# Designing a minibinder for a NifU family protein

How do you cover an oily patch of protein when charged groups sit all around it? A binder has to bury leucine, isoleucine, valine and tyrosine side chains while accommodating the arginines and lysines beside them. That is the problem posed by this site on a SUF system NifU family Fe-S cluster assembly protein from Candidatus Woesearchaeota.

Target sequence: MDELYREVLLDHYKNPHNKGIILKPNIHKEDSNPLCGDMVEIFIRLKGEKIENITFEGKGCVISQTSASILTDELKGKTLKDVQNMTREDLLDLIGLQLTPTRVKCAMLPLSAIKKGIIDYEAKK

Starting minibinder, 85 residues: RRKLKILGYDAILEEEKDGKTRIETLYAPVNGKILRNILVDGKLYVYLIVNGKEKLLEVLDMDDVKDYEQTLIDFFIIYIQSLVQ

Co-folded model of the target and the binder:
Amino acid sequence: MDELYREVLLDHYKNPHNKGIILKPNIHKEDSNPLCGDMVEIFIRLKGEKIENITFEGKGCVISQTSASILTDELKGKTLKDVQNMTREDLLDLIGLQLTPTRVKCAMLPLSAIKKGIIDYEAKK
Amino acid sequence: RRKLKILGYDAILEEEKDGKTRIETLYAPVNGKILRNILVDGKLYVYLIVNGKEKLLEVLDMDDVKDYEQTLIDFFIIYIQSLVQ
Repeated sequence: MDELYREVLLDHYKNPHNKGIILKPNIHKEDSNPLCGDMVEIFIRLKGEKIENITFEGKGCVISQTSASILTDELKGKTLKDVQNMTREDLLDLIGLQLTPTRVKCAMLPLSAIKKGIIDYEAKK
Repeated sequence: RRKLKILGYDAILEEEKDGKTRIETLYAPVNGKILRNILVDGKLYVYLIVNGKEKLLEVLDMDDVKDYEQTLIDFFIIYIQSLVQ
């Protein structure tokens, strides 16, 4: 990782992309990491099976907030199936940081919340 | 004073209180240099020490820091990976 990419990561933390709410979302899910108290709230608007817009709110560590900002940028235009097929390894490659095991949990919080929200949505169809 | 291992690096975490002011420092030797992060009064200071000379790399204003140790570890992880490429 070089200095230029470090600045990209810091920008996602300092100026989060897609932080906010969506009124009347198709998917709304809150989740938390009980060990550190991080919380994330996910809002998704769908057009068909595609994510038209996705936002997040919450408070958390640097890693979880950075992950949410990067992930929400990536997921716009993806299908719900694409998101459910995204692995831990896919997310960690997208973030581009080597993390300790405890920080991997912080990074995974936004993706886990999104997947849970999709499961809940599909169960109510 | 606590010893930590972060991504294979031996780091030292120090906490100091000066009245109501909390100062936490995380530092570690990295390839003959020292990376030193200090969190105090809502500001993060990132220093690189090379041959005894201290260079300030960054000062960041932090919002509502709940966990000083976690914040210092997270920024150490970010900065170390750009320094050892």

All structures and binding outcomes here come from computation, and none has been measured.

The starting binder lays its helix across the target from R103 to R6, while a strand and nearby loops reach the target's Y13, K14 and T100. Each mutant is built from the best design so far, the incumbent, and compared with it.

## 1. Positions 58, 62 and 74

Judge the mutant with E to K at position 58, M to L at 62 and D to S at 74: does predicted binding drop?

Result: Yes, it drops. No reliable pose emerges, so only the old contacts offer clues. Binder E58 sits near the like-charged target E7, and binder M62 rests on target Y13. Binder D74 lies against target V62 and I63 and forms a salt bridge with target R103. Serine cannot supply that charge, which may outweigh any relief at position 58.

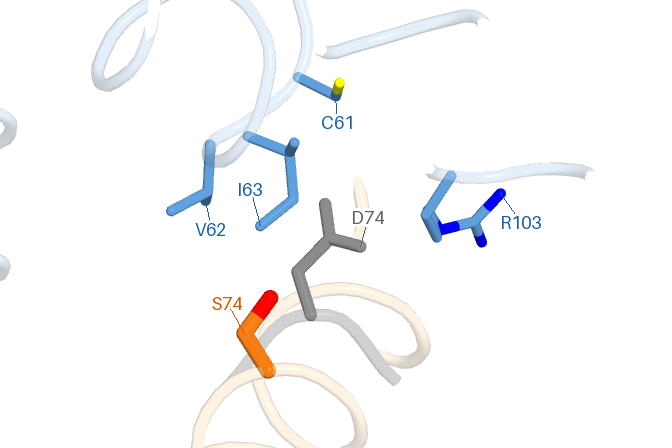
D to S at binder position 74, overlaid on the incumbent's pose near target V62, I63 and R103, with the old side chain gray, the new one orange and target residues blue. Each close-up shows one of several predicted models, with close polar atoms joined by dashes; a bond that most other predictions lack is treated as absent in the text.

## 2. Positions 7, 73 and 75

Would L to K at position 7, I to L at 73 and F to Y at 75 tighten or loosen the grip on the target?

Result: Loosen it, by prediction, and the binder's placement becomes uncertain. In the incumbent, L7 leans on target Q98 and T100, I73 has no lasting contact, and F75 nestles among target L10, Y13 and V62. Adding a charge at 7 or a hydroxyl at 75 could make either contact costlier to bury.

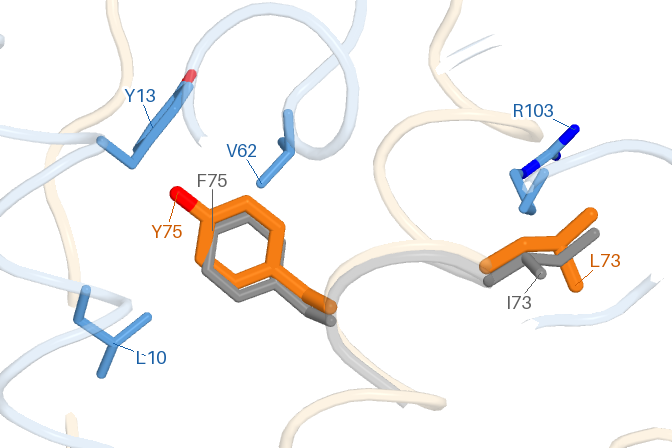
F to Y at 75 and I to L at 73, overlaid on the incumbent's pose near target L10, Y13, V62 and R103.

## 3. Positions 75, 81 and 82

Would F to Q at position 75, Q to E at 81 and S to A at 82 make a stronger or a weaker candidate?

Result: Weaker, the prediction suggests, with no convincing pose. Glutamine offers a polar amide to the oily patch that binder F75 covers. Glutamate puts a charge where binder Q81 meets target L97 and hydrogen bonds to the backbone of target Q98. Alanine lacks the hydroxyl with which binder S82 can bond to target R6. Any of these could contribute.

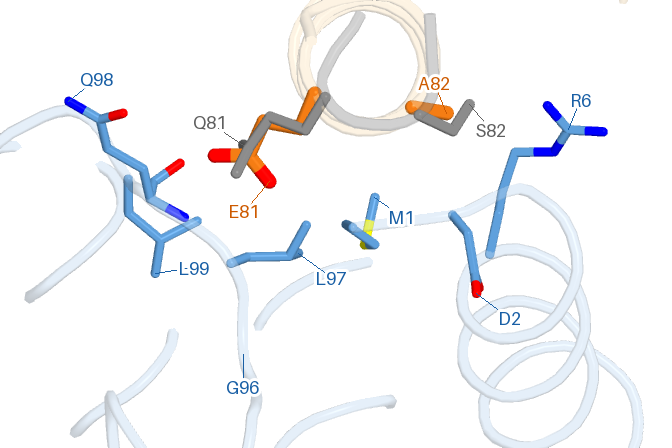
Q to E at 81 and S to A at 82, overlaid on the incumbent's pose near target R6, L97 and Q98.

## 4. Positions 81 and 82

Judge Q to R at position 81 with S to V at 82: does predicted binding drop?

Result: Yes, it drops, and the complex cannot be modelled with confidence. Binder F75 is intact this time, so changing this end of the helix is enough to hurt. Arginine brings length and charge beside target L97 and Q98, while valine has no side-chain hydrogen bond to offer target R6.

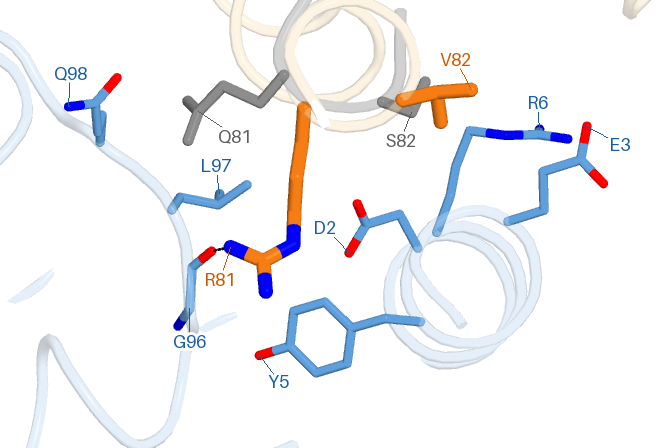
Q to R at 81 and S to V at 82, with target R6, L97 and Q98.

## 5. Positions 64 and 75

Would D to S at position 64 and F to K at 75 tighten or loosen the grip?

Result: The prediction is a looser grip, without a settled pose. Binder D64 only grazes target K59, so position 75 is the likelier cause. Lysine replaces a flat ring with a flexible, charged chain, probably a poor partner for target L10, Y13 and V62.

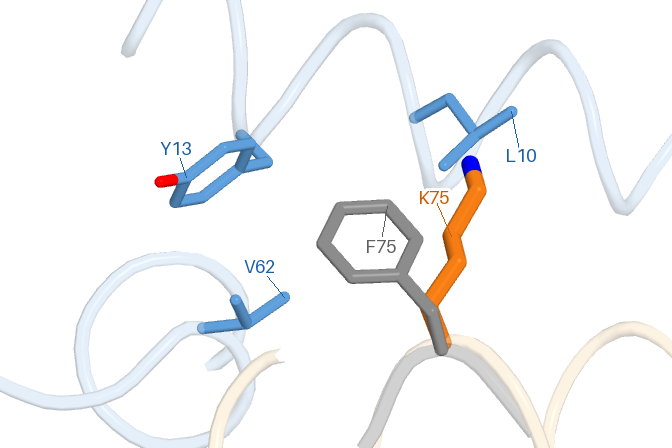
F to K at 75, overlaid on the incumbent's pose near target L10, Y13 and V62.

## 6. Positions 7 and 74

Would L to M at position 7 and D to N at 74 give a stronger or a weaker candidate?

Result: Weaker, it seems from the prediction, which finds no dependable arrangement. Methionine keeps binder position 7 hydrophobic beside target Q98 and T100. Asparagine keeps the shape of binder D74 but removes the charge that pairs with target R103. That charge looks important, although the mutations are not tested separately.

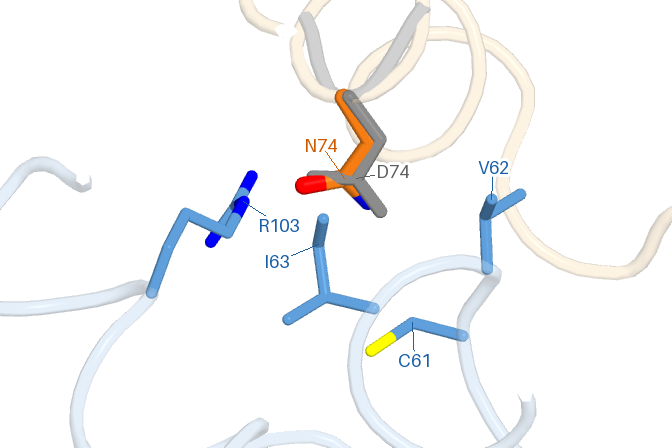
D to N at 74, overlaid on the incumbent's pose near target V62, I63 and R103.

## 7. Positions 7, 66 and 82

Judge L to V at position 7, K to R at 66 and S to G at 82: does computed binding drop?

Result: Yes, it drops, leaving the pose in doubt. Binder K66 only skims target K59, and arginine preserves its charge. Valine shortens the binder's reach toward target Q98 and T100. Glycine removes the side chain facing target R6 and may also destabilize the binder's helix.

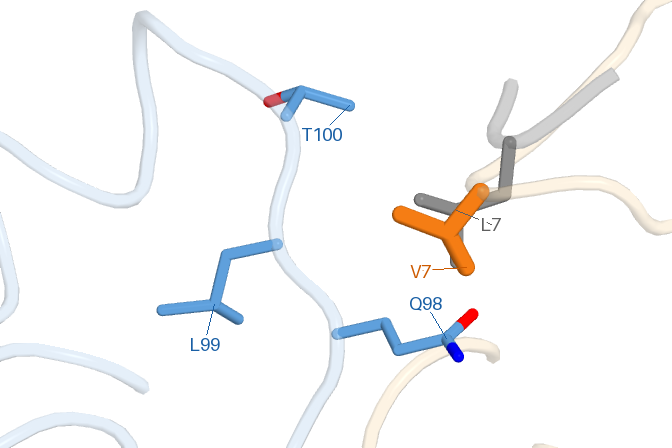
L to V at 7, with target Q98, L99 and T100.

## 8. Positions 70 and 73

Would Q to D at position 70 and I to Y at 73 tighten or loosen the grip?

Result: Neither, likely: predicted binding is about the same. Binder Q70 simply rests on target R103, whereas D70 forms a salt bridge with it. The new Y73 touches target R103 and hydrogen bonds to target T100. Elsewhere, binder Q81 gains target M1 and binder Y79 loses target L10. New polar bonds may only repay the cost of shedding water, and the starting design remains the incumbent.

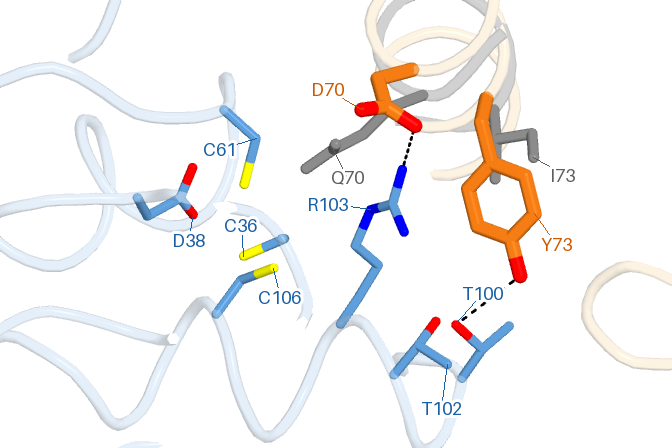
Q to D at 70 and I to Y at 73, with target C36, C61, T100 and R103.

## 9. Positions 58, 70 and 81

Would E to F at position 58, Q to H at 70 and Q to N at 81 make a stronger or a weaker candidate?

Result: Stronger, the prediction says. Binder F58 replaces an acid near target E7 with a ring against target L10. Binder H70 adds hydrogen bonding to target R103 and reaches target C36 and C61. The shorter N81 keeps its bond to the backbone of target Q98 and also meets target M1.

Binder I73 and I77 now flank target R103, although binder Y79 slips off target L10. No single mutation can claim the gain, and all three carry forward in the new incumbent.

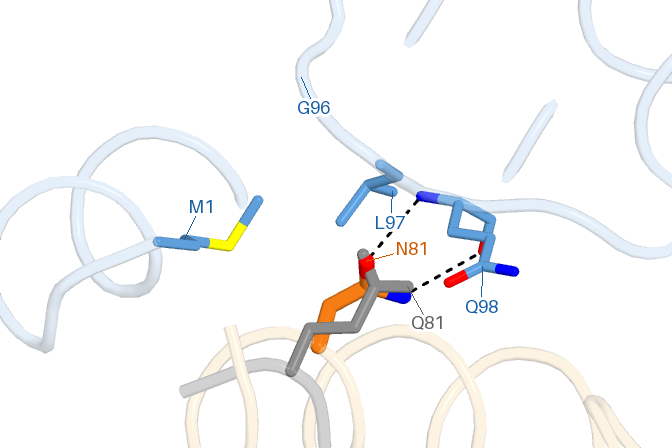
Q to N at 81, with target M1, G96, L97 and Q98.

## 10. Positions 10 and 24

Judge D to E at position 10 with E to F at 24: does predicted binding drop?

Result: No, it climbs sharply. Both positions lie in binder strands, and neither holds a steady contact with the target before or after. Elsewhere, binder I78 gains contact with target R6 and L10, and binder Y79 returns to target L10. The mutations may help the fold present its helix, but the contacts do not explain so large a gain. This mutant becomes the incumbent.

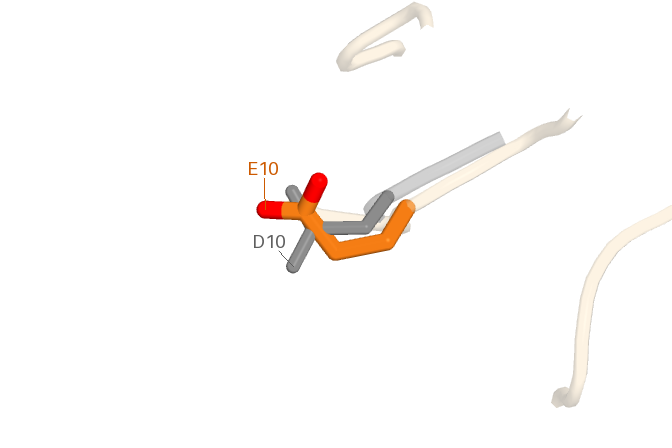
D to E at binder position 10, with no target residue near enough to draw.

## 11. Positions 59, 66 and 79

Would V to T at position 59, K to E at 66 and Y to F at 79 tighten or loosen the grip?

Result: Tighten it, by prediction. Binder position 66 trades a hydrogen bond to the backbone of target G37 for a salt bridge with target K59, a pairing that binder D64 gives up. Binder F79 keeps tyrosine's contacts with target R6 and L10, with no hydroxyl to accommodate. Binder position 59 still makes no steady contact.

Binder D74 also gains a hydrogen bond to the backbone of target I63, and binder I78 exchanges target R6 for L97. Charge matching and cleaner packing may both help. All three mutations join the incumbent.

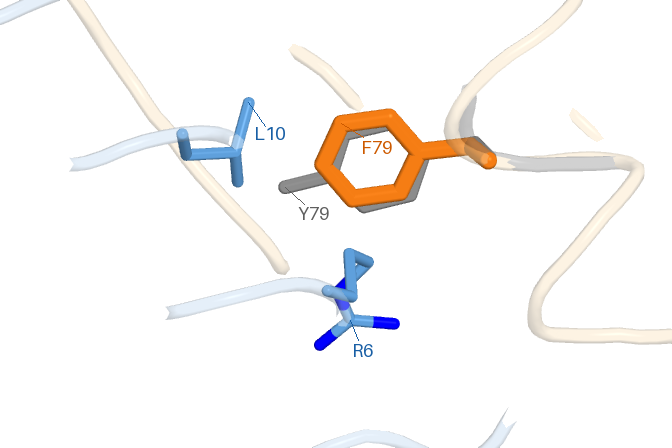
Y to F at 79, with target R6 and L10.

## 12. Positions 57 and 79

Would L to M at position 57 and F to L at 79 give a stronger or a weaker candidate?

Result: Much weaker, as modelled. Where binder F79 covers target R6 and L10, leucine only brushes target L4. Binder position 57 moves from a faint contact with target R6 to rest on target L4. Binder F58, I78 and N81 lose target K14, L97 and M1 respectively. Being hydrophobic is apparently not enough here, and the ring's shape may matter.

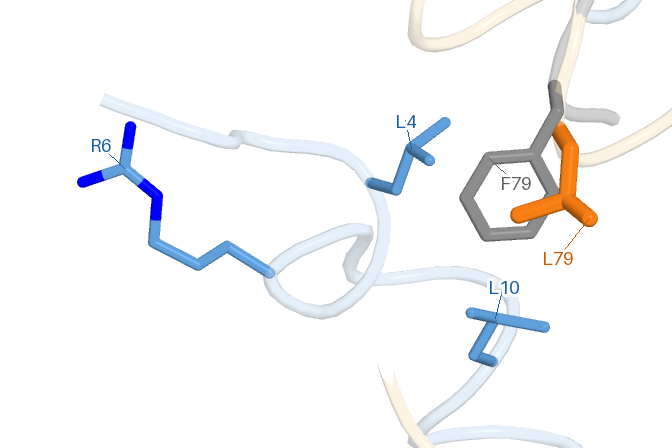
F to L at 79, with target L4, R6 and L10.

## 13. Positions 57, 58 and 79

Judge L to I at position 57, F to I at 58 and F to W at 79: does predicted binding drop?

Result: Yes, it drops steeply. Binder W79 still meets target R6 and L10, but I57 has no steady contact. Binder I58 hardly reaches target L10, where F58 covers both L10 and K14. Binder L60 also loses target Y13 and K14, and binder I78 loses target L10. The strand seems to lift away, perhaps through the missing ring at 58 or the extra bulk at 79.

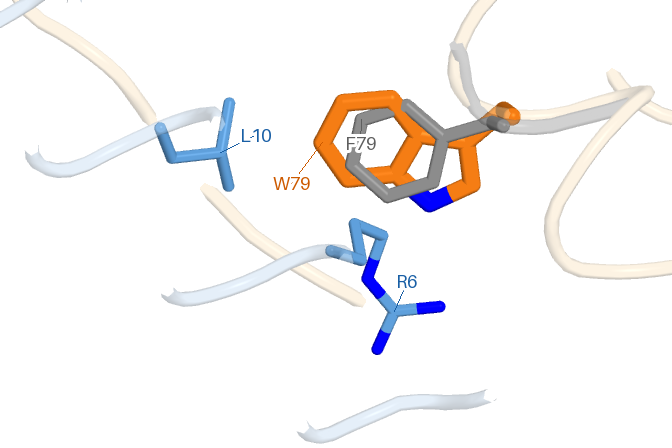
F to W at 79, with target R6 and L10.

## 14. Positions 73, 75 and 79

Would I to M at position 73, F to Y at 75 and F to M at 79 tighten or loosen the grip?

Result: Loosen it greatly, the prediction suggests. Binder Y75 keeps target V62 but loses L10 and Y13. Binder M79 loses target R6 and retains only a trace of contact with L10, and M73 eases away from target R103. Binder I78 picks up target Y13 and V62, but the salt bridge from binder E66 to target K59 disappears. Altering both phenylalanines may unseat the helix.

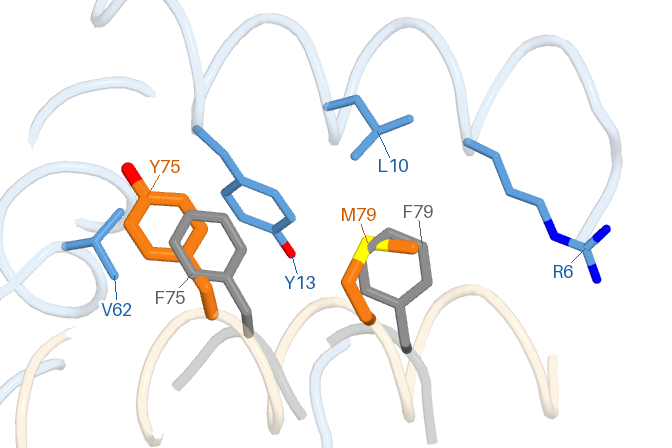
F to Y at 75 and F to M at 79, with target R6, L10, Y13 and V62.

## 15. Positions 7, 66 and 75

Would L to W at position 7, E to D at 66 and F to E at 75 make a stronger or a weaker candidate?

Result: Far weaker, by prediction, and no credible pose remains. Tryptophan is much bulkier than the leucine lying along target Q98, L99 and T100, and aspartate has less reach toward target K59. The clearest suspect is binder E75, which offers a charge to the nonpolar surface of target L10, Y13 and V62.

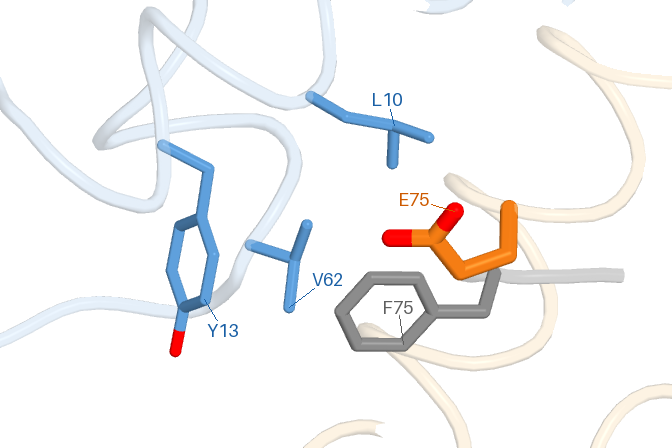
F to E at 75, overlaid on the incumbent's pose near target L10, Y13 and V62.

## 16. Positions 58, 79 and 82

Judge F to Y at position 58, F to Q at 79 and S to A at 82: does computed binding drop?

Result: Yes, it drops a long way. Binder Y58 leaves target L10 and K14 for Y5. Binder Q79 leaves target R6 and L10 for a backbone hydrogen bond with L4, and binder A82 trades target R6 for L4 and Y5. Binder F75 and I78 both lose target L10. The interface appears to rearrange, and its new contacts do not seem to replace the old hydrophobic core.

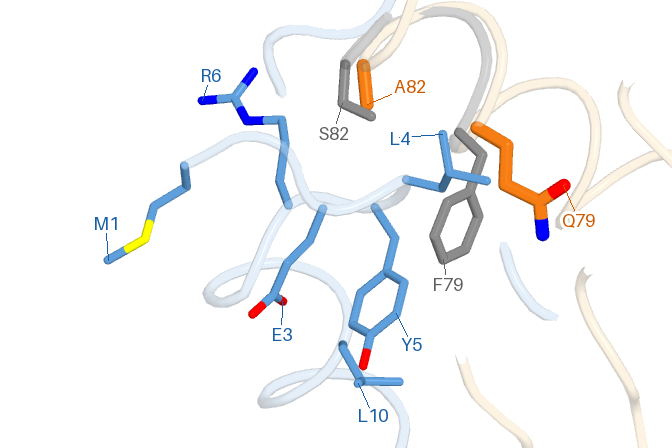
S to A at 82 and F to Q at 79, with target L4, Y5, R6 and L10.

## 17. Positions 60, 74 and 77

Would L to H at position 60, D to L at 74 and I to V at 77 tighten or loosen the grip?

Result: The predicted grip is far looser, with no trustworthy pose. Binder D74 bonds to the backbone of target V62 and I63 and pairs with target R103, none of which leucine's side chain can do. Histidine also adds polarity where binder L60 meets target Y13 and K14, and valine trims the side chain that binder I77 presents to target R103.

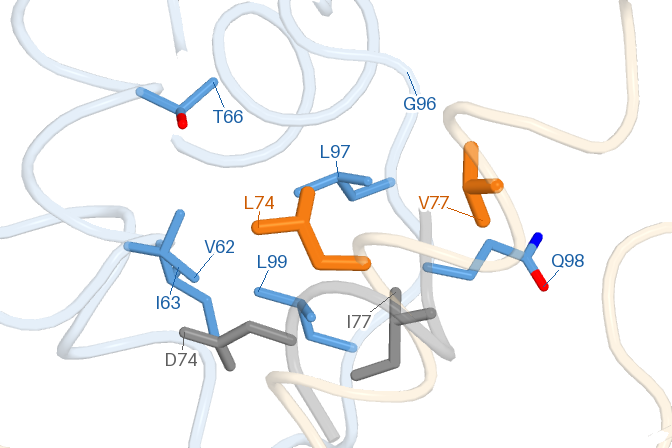
D to L at 74 and I to V at 77, overlaid on the incumbent's pose near target V62, I63 and L97.

## What this target wants

The best design is mutant 11, which combines the mutations from mutants 9, 10 and 11. Its modelled interface is confident, and it is predicted to bind far better than the start.

Final sequence: RRKLKILGYEAILEEEKDGKTRIFTLYAPVNGKILRNILVDGKLYVYLIVNGKEKLLFTLDMDDVEDYEHTLIDFFIIFINSLVQ

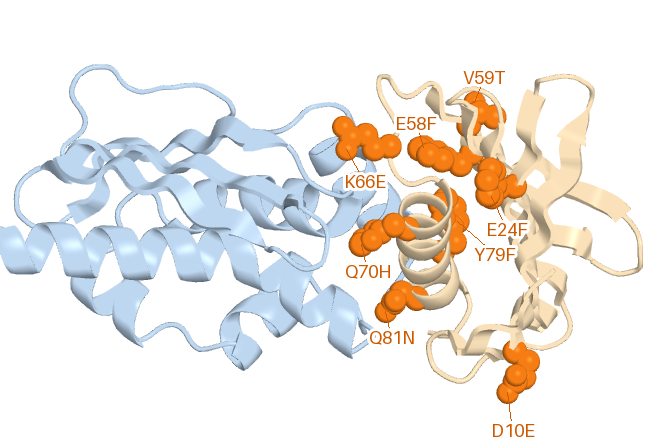
The final complex, with the target pale blue, the binder pale orange and side chains that differ from the start as orange spheres.

The predictions favor a hydrophobic cluster around target L10, Y13 and V62. Phenylalanines at binder positions 58, 75 and 79 supply it, supported by L60, M62 and I78, while binder L7 covers target Q98 to T100.

Around that core, they favor well-placed polar groups. Binder D74 pairs with target R103 and the nearby backbone, with H70, I73 and I77 surrounding the same arginine. Binder E66 pairs with target K59, N81 bonds to the backbone of target Q98, and S82 bonds to target R6. Away from the interface, binder E10 and F24 are worth keeping together.

Because the mutations come in groups, the cautions are inferences. The predictions disfavor polar or charged replacements for binder F75, even tyrosine, as well as removing the acid at 74, the hydroxyl at 82 or the leucine at 7. They also argue against giving up the ring at 79 or replacing the phenylalanine at 58.